# Designing a minibinder for a phosphohistidine phosphatase

The target is a phosphohistidine phosphatase, or possibly one domain of it, from an Acidobacteriota bacterium.

Target sequence: MSRELLVVRHGKSDWSQPDLSDFDRPLKKKGIAAARKMGRFLYEQGLKPDTILASSAKRATETALLFAQQLCFPEAKIQFLPQLYLCELETLFTVLNAVSPAVQCPMVVGHNPGMDFLVRSLSRKTVSYRQDGKLMTTAAVAHFFLEGSVFQADAGRLENLWRPADI

Starting binder: SEHSRIRIELLYQVDDAQEAAESSEGFNEFKDRKLAEIDAKGAAVSDAASKQLYRDMRAFVQSL

Predicted complex (target, then binder):
């Protein structure tokens, strides 16, 4: 069985509170709405992760919780990982490869440019950018089928990249 | 390095703020606050390399 991966960039953040640390910055209302929309979309597509790994930054934890609610994924099973906060690509591969081999479809919720780097590196083929040059917009979801058992460069086939503006 | 990490964190924040902005005015408010933060941090360091880091960061944000 080919393993899958769902890559999620957190929703739009709320910059209205200038004294908050970046780690504590939450989603704005449009970011909450987009995360719900994308979670419901995945549910309707029949794409249900069997684990969710998220950066422990507020905007990523909120995004992961909103996806989990729409996907009927138990919130208590979400793994919130501080090392995913603004992490490098190597850390993303390390975290994904540490997931139990019994997990068939992990979801990772994180930050750009790390999500862009993960999608570009994992994809065997050149990825399609928007006309404005963006790949993983906020709340975007990339769906991969893995070629083999290891998350590494060129190991995945990008099946879909969905953005809130397009669905 | 610490300087590389600081540069990368700025890029992450700019990207998030650009995505969150609903108007040029909203983004300019972020930009103005970030320039003030960079100026304050640059004034608080004394070594040439750190001064240059904050000068480079200031130029980057100013150009946005």
């Amino acid at each position: 069985m080919s393993r899958e991966l769902l890559v999620v960039r957190h929703g739009k953040s709320d910059w209205s509170q200038p004294d908050l640390s970046d780690f504590d910055r939450p989603l704005k209302k449009k970011g909450i709405a987009a995360a719900r929309k994308m979670g419901r979309f995945l549910y309707e597509q029949g794409l249900k992760p069997d684990t969710i790994l998220a950066s422990s930054a507020k905007r990523a934890t909120e995004t992961a919780l909103l996806f989990a609610q729409q996907l009927c994924f138990p919130e208590a099973k979400i793994q919130f990982l501080p090392q995913l906060y603004l992490c490098e690509l190597e850390t993303l591969f390390t975290v994904l490869n540490a997931v139990s081999p019994a997990v068939q479809c992990p979801m990772v919720v994180g930050h750009n440019p790390g999500m862009d780097f993960l999608v570009r590196s994992l994809s065997r083929k050149t990825v399609s950018y928007r006309q404005d040059g963006k790949l993983m917009t906020t709340a975007a979801v990339a769906h991969f089928f893995l070629e083999g058992s290891v998350f590494q460069a060129d190991a995945g086939r990008l099946e879909n990249l969905w953005r809130p503006a397009d669905i | 390095s610490e300087h590389s990490r600081i540069r990368i964190e700025l890029l992450y924040q700019v990207d998030d703020a650009q995505e969150a902005a609903e108007s040029s005015e909203g983004f300019n408010e972020f930009k103005d606050r970030k320039l003030a933060e960079i100026d304050a941090k640059g004034a608080a360091v004394s070594d040439a390399a750190s001064k240059q880091l904050y000068r480079d960061m200031r130029a980057f944000v100013q150009s946005l």

Every structure here is computed, and every binding outcome is a prediction drawn from those structures rather than a measurement.

## The first helix and the target's basic residues

What outcome should we expect from Tyr12→Asp and Ala20→Asp in the binder? Binding likely improves. Tyr12 lay against the target's Leu86, His111, Asn112 and Pro113. The smaller, negative Asp12 forms salt bridges with the target's Arg9 and Arg59, taking over from the binder's Asp16. Asp20 gives up a backbone hydrogen bond to the target's Lys28 and only grazes Lys30. The arginine pairing is a plausible explanation, though the replacements arrive together. This design becomes the parent sequence.

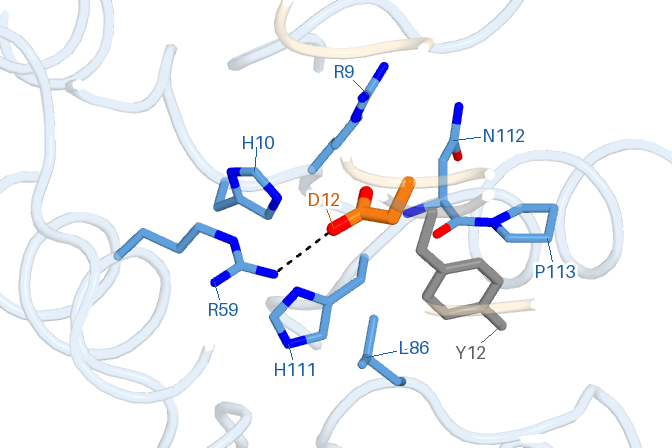
Tyr12→Asp near Arg9, Arg59 and Leu86, with the old side chain gray, the new one orange and target residues blue. Each close-up shows one of several predicted models, with close polar atoms joined by dashes; the text goes by what most predictions agree on, which may be fewer bonds.

Do Arg5→Trp and Asp20→Gln improve complementarity with the target? No, predicted binding is far worse. The parent's Arg5 rests on the target's Leu86 and its Asp20 sits near Lys30, but this design has no reliable placement. Either tryptophan's bulk or the lost charges could be responsible.

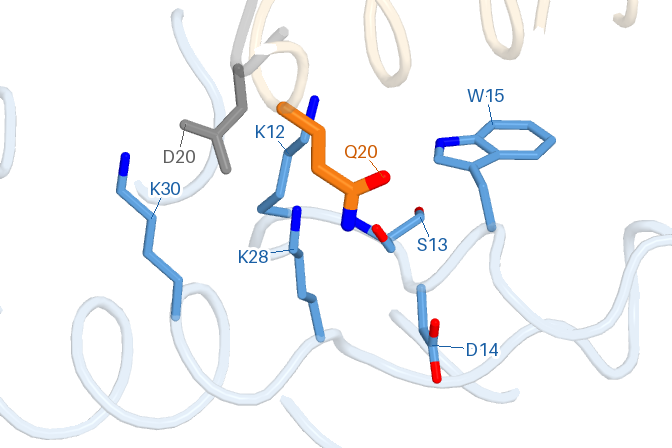
Asp20→Gln laid onto the parent's pose, near the target's Lys12, Lys28 and Lys30.

How would Asp15→Met and Asp20→Asn change the interaction? They are predicted to weaken it greatly, leaving the binder's position uncertain. Asp15 pairs with the target's Arg9 and Lys134 and hydrogen bonds to Asn112, a role methionine cannot fill. Asn20 removes another negative charge.

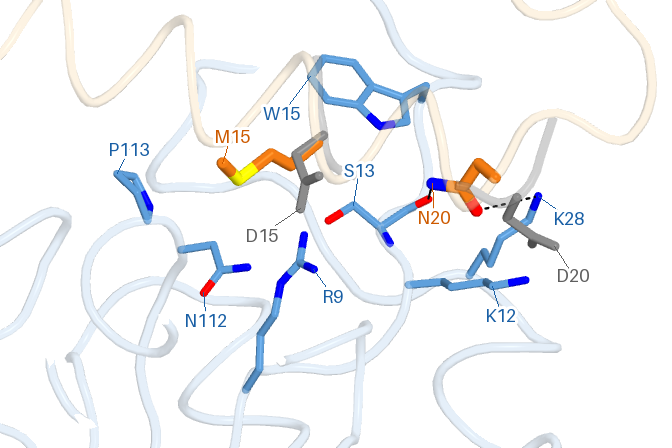
Asp15→Met and Asp20→Asn near the target's Arg9, Lys12, Lys28 and Asn112.

Is binding enhanced by Ser4→Thr and Asp16→Glu? No, it is essentially unaltered in the prediction. Thr4 sits more snugly against the target's Glu88. Glu16 keeps hydrogen bonding to the target's Ser13 and reaches Thr138, but loses Asp16's salt bridge to Lys12 and contact with Trp15. Gains and losses may cancel, and the parent stays.

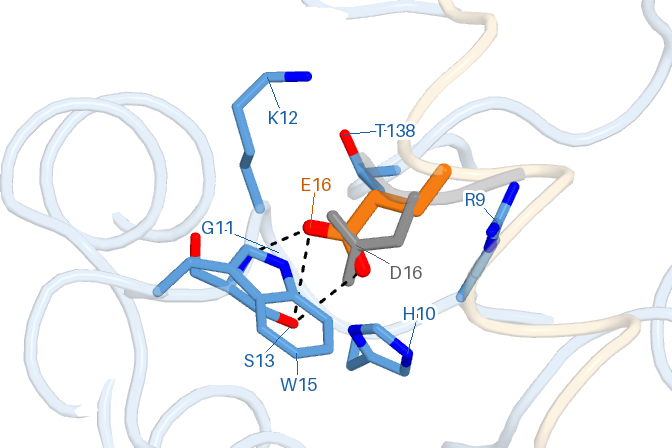
Asp16→Glu beside the target's Lys12, Ser13, Trp15 and Thr138.

Suppose Asp15→Ala and Arg33→Lys were present: would this be a poorer binder? Yes, a far poorer one is expected, with no dependable pose. Arg33, on the second helix, touched the target's Pro18, and lysine preserves its charge. Alanine erases Asp15's salt bridges, which seems the likelier cause.

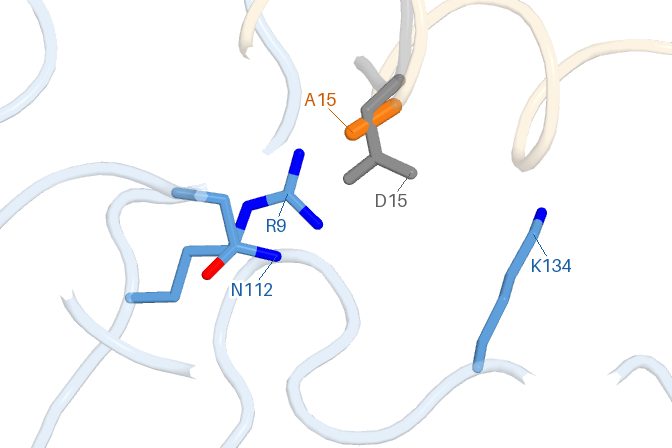
Asp15→Ala near the target's Arg9, Asn112 and Lys134.

What outcome should we expect from Asp16→Val and Arg33→Phe? Binding is likely much impaired, and no convincing complex emerges. Valine cannot reproduce Asp16's side-chain bonds to the target's Lys12 and Ser13, and it suits helices poorly. Replacing Arg33 beside the target's Pro18 may also contribute.

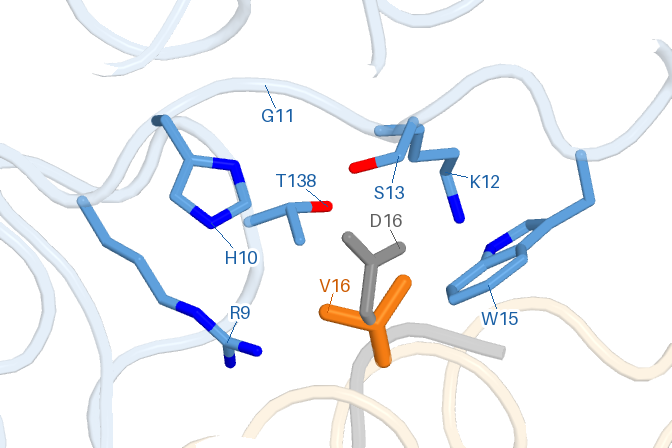
Asp16→Val beside the target's Lys12, Ser13 and Trp15.

## Along the helix, from the target's Leu86 to Thr138

Do Ile8→Leu and Glu19→Leu improve the fit? No, modelled binding worsens sharply. Leu8 keeps isoleucine's contact with the target's Leu86 and adds Pro113. Leu19 lies against the target's Lys134 and Thr137, but forfeits glutamate's salt bridge to Arg9 and hydrogen bonds to Thr138. Those polar losses probably outweigh the extra packing.

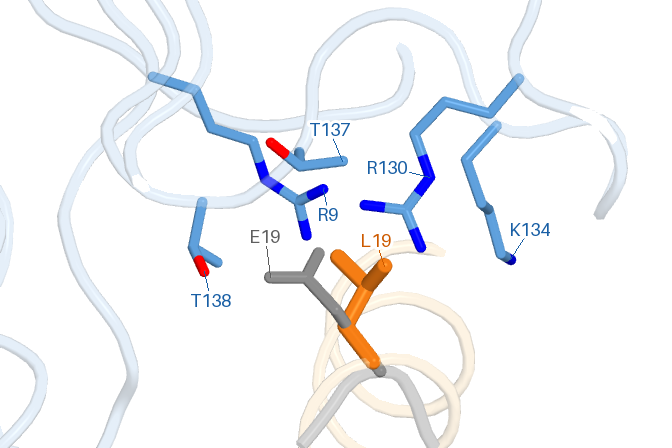
Glu19→Leu near the target's Arg9, Lys134, Thr137 and Thr138.

How would Glu9→Gln and Asp20→Pro change the interaction? They would weaken it, according to the prediction. Gln9 still touches the target's Asp22 and Leu86, without glutamate's like charge beside Asp22. Pro20 gains a backbone hydrogen bond to the target's Lys30, but removes an acid near lysines and may strain the helix end.

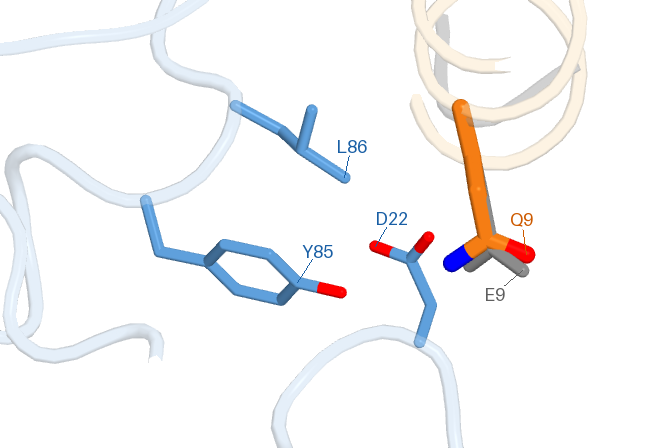
Glu9→Gln beside the target's Asp22, Tyr85 and Leu86.

Is binding enhanced by Ile8→Phe and Asp16→Glu? Yes, it is predicted to be. Where Ile8 met only the target's Leu86, the broad ring of Phe8 also covers Cys87, Glu88, Pro113 and Phe117. Glu16 again holds the target's Ser13 and reaches Thr138. Since Glu16 made no evident difference alongside Thr4, filling this largely hydrophobic patch is the likelier benefit, though Phe8 is never tested alone. Both replacements enter the parent sequence.

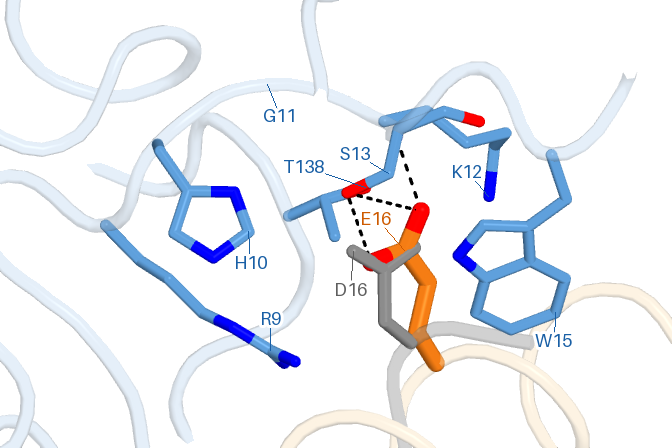
Asp16→Glu with the target's Lys12, Ser13 and Thr138.

Suppose Ser4→Val and Glu9→Gln were present: would binding suffer? No, it is expected to be about as good as before. Val4 still touches the target's Glu88 but loses serine's hydrogen bond, while Gln9 keeps its neighbours and sheds the charge near the target's Asp22. Neither is carried forward.

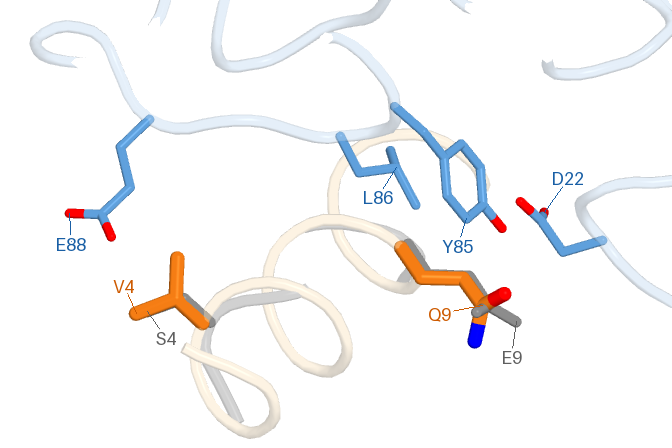
Glu9→Gln and Ser4→Val near the target's Asp22, Leu86 and Glu88.

## The acidic face and the second helix

What outcome should we expect from Glu16→Lys and Phe30→Lys? Binding is likely severely impaired, with no trustworthy pose. Glu16 hydrogen bonded to the target's Ser13, and lysine would put a positive charge beside the target's Lys12. Phe30 has no consistent target contact in the parent, but it may support the binder's fold.

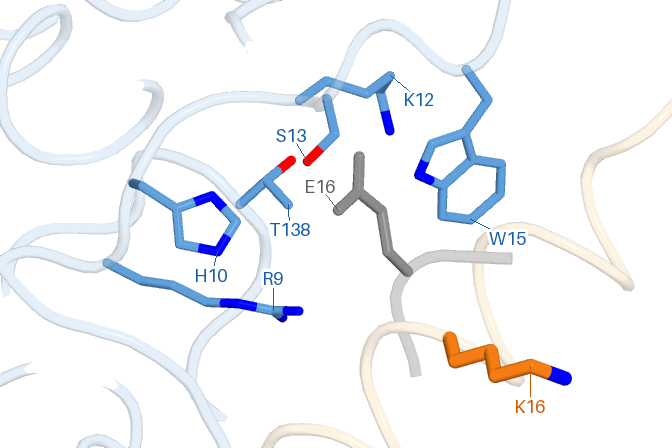
Glu16→Lys laid onto the parent's pose, near the target's Arg9, Lys12 and Ser13.

Do Glu9→Gln and Glu29→Ala improve complementarity? No, predicted binding is about the same, so the parent remains. Gln9 adds a hydrogen bond to the target's Tyr85, and position 29 stays out of steady contact. Relieving the like charge at position 9 again seems to buy little, which also points toward Pro20 in the earlier weakened design.

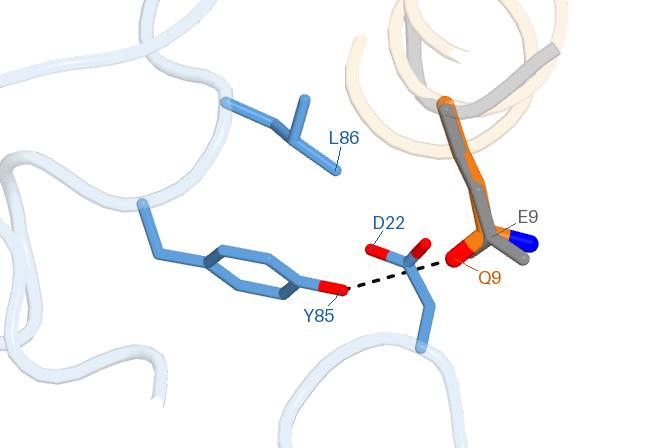
Glu9→Gln near the target's Asp22, Tyr85 and Leu86.

How would Asp12→Ser and Ala17→Tyr change the interaction? They would likely weaken it. Ser12 keeps a hydrogen bond to the backbone of the target's Asn112 but loses the links to Arg9, Arg59 and His10. Tyr17 reaches the target's Trp15, which Ala17 no longer does, yet this apparently cannot make up for the missing acid.

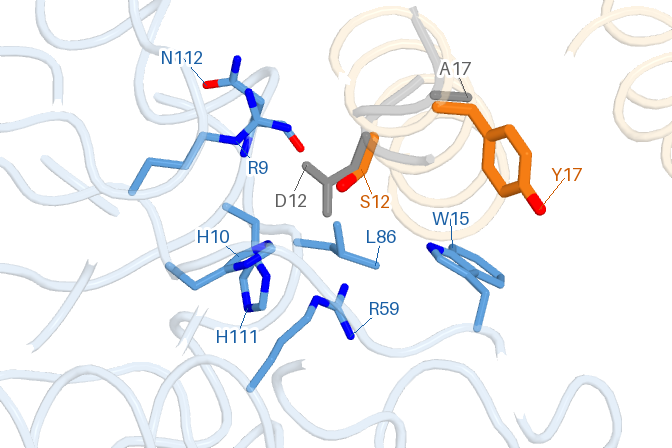
Asp12→Ser and Ala17→Tyr near the target's Arg9, His10, Trp15 and Arg59.

Is binding enhanced by Glu9→Ser and Glu19→Arg? No, it is greatly diminished in the prediction. Ser9 is too short to do more than brush the target's Asp22 and Leu86. Arg19 finds the target's Asp132, but abandons glutamate's bonds to Lys12 and Thr138 and approaches the positive Arg163. As with Leu19, losing the Thr138 hydrogen bonds may be costly.

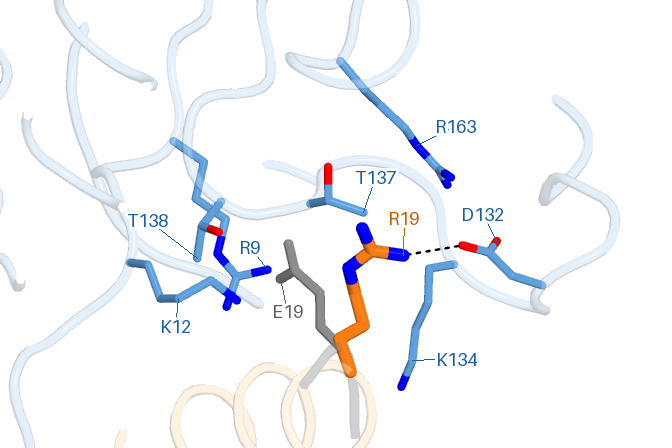
Glu19→Arg near the target's Lys12, Asp132, Thr138 and Arg163.

Suppose Asp12→Tyr and Glu16→Asp restored the starting residues there: would this be a poorer binder? Yes, far poorer by prediction. The pose shifts, and Asp16 leaves the target's Ser13 to take over Arg9 and Arg59. Tyr12 occupies the target's Leu86 and Pro113 patch, while the binder's Ser4 and Arg5 lose contacts. Which helical turn supplies the acid to the arginines appears to determine how the whole helix sits.

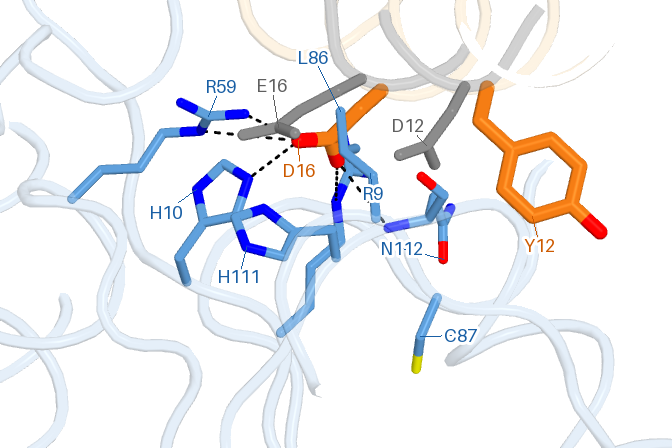
Glu16→Asp and Asp12→Tyr near the target's Arg9, Arg59 and Leu86, with the old binder laid onto the new pose.

What outcome should we expect from Arg5→Leu and Phe30→Ala? Binding is likely much impaired. Leu5 touches the target's Tyr85 and Leu86 just as arginine did, and position 30 has no regular target contact either way. Although the binder's Asp20 loses its packing against the target's Lys12, the contacts do not explain so large a drop.

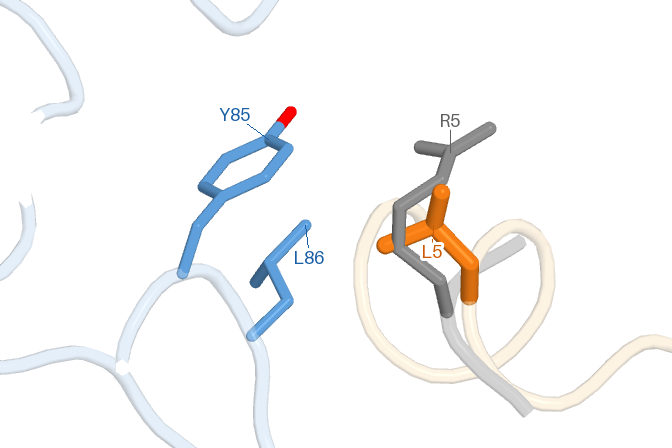
Arg5→Leu beside the target's Tyr85 and Leu86.

## The whole interface

The best design carries Ile8→Phe, Tyr12→Asp, Asp16→Glu and Ala20→Asp. Its interface is confidently modelled, and it is predicted to bind far better than the starting binder.

Final binder: SEHSRIRFELLDQVDEAQEDAESSEGFNEFKDRKLAEIDAKGAAVSDAASKQLYRDMRAFVQSL

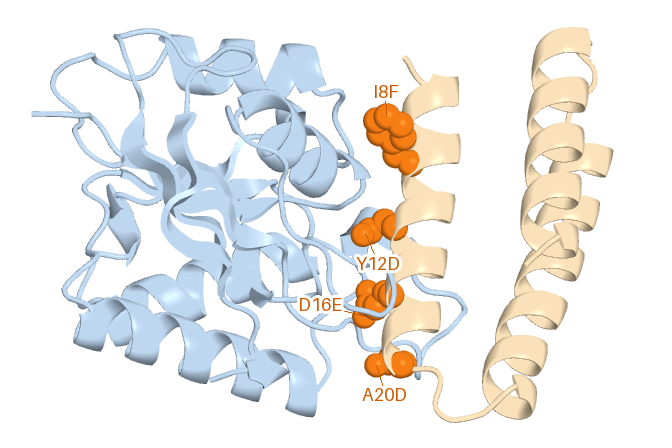
The final complex, with the target pale blue, the binder pale orange and the changed side chains as orange spheres.

The predictions favor a helix with an aromatic anchor followed by a stripe of acids. Phe8 covers the target's patch around Leu86, Pro113 and Phe117. Asp12 engages the target's Arg9 and Arg59, and Asp15 its Arg9, Asn112 and Lys134. Further along, Glu16 hydrogen bonds to the target's Ser13, Glu19 holds Thr138 and Lys12, and Asp20 also pairs with Lys12.

The binder's positions 4 and 29 look tolerant of the replacements tried, and position 9 accepts glutamine. The predictions argue against neutral or positive side chains in the acidic stripe, and for caution at the binder's Arg5, Phe30 and Arg33. Every design that changes one of these is predicted to bind worse, although paired replacements leave each residue's share uncertain.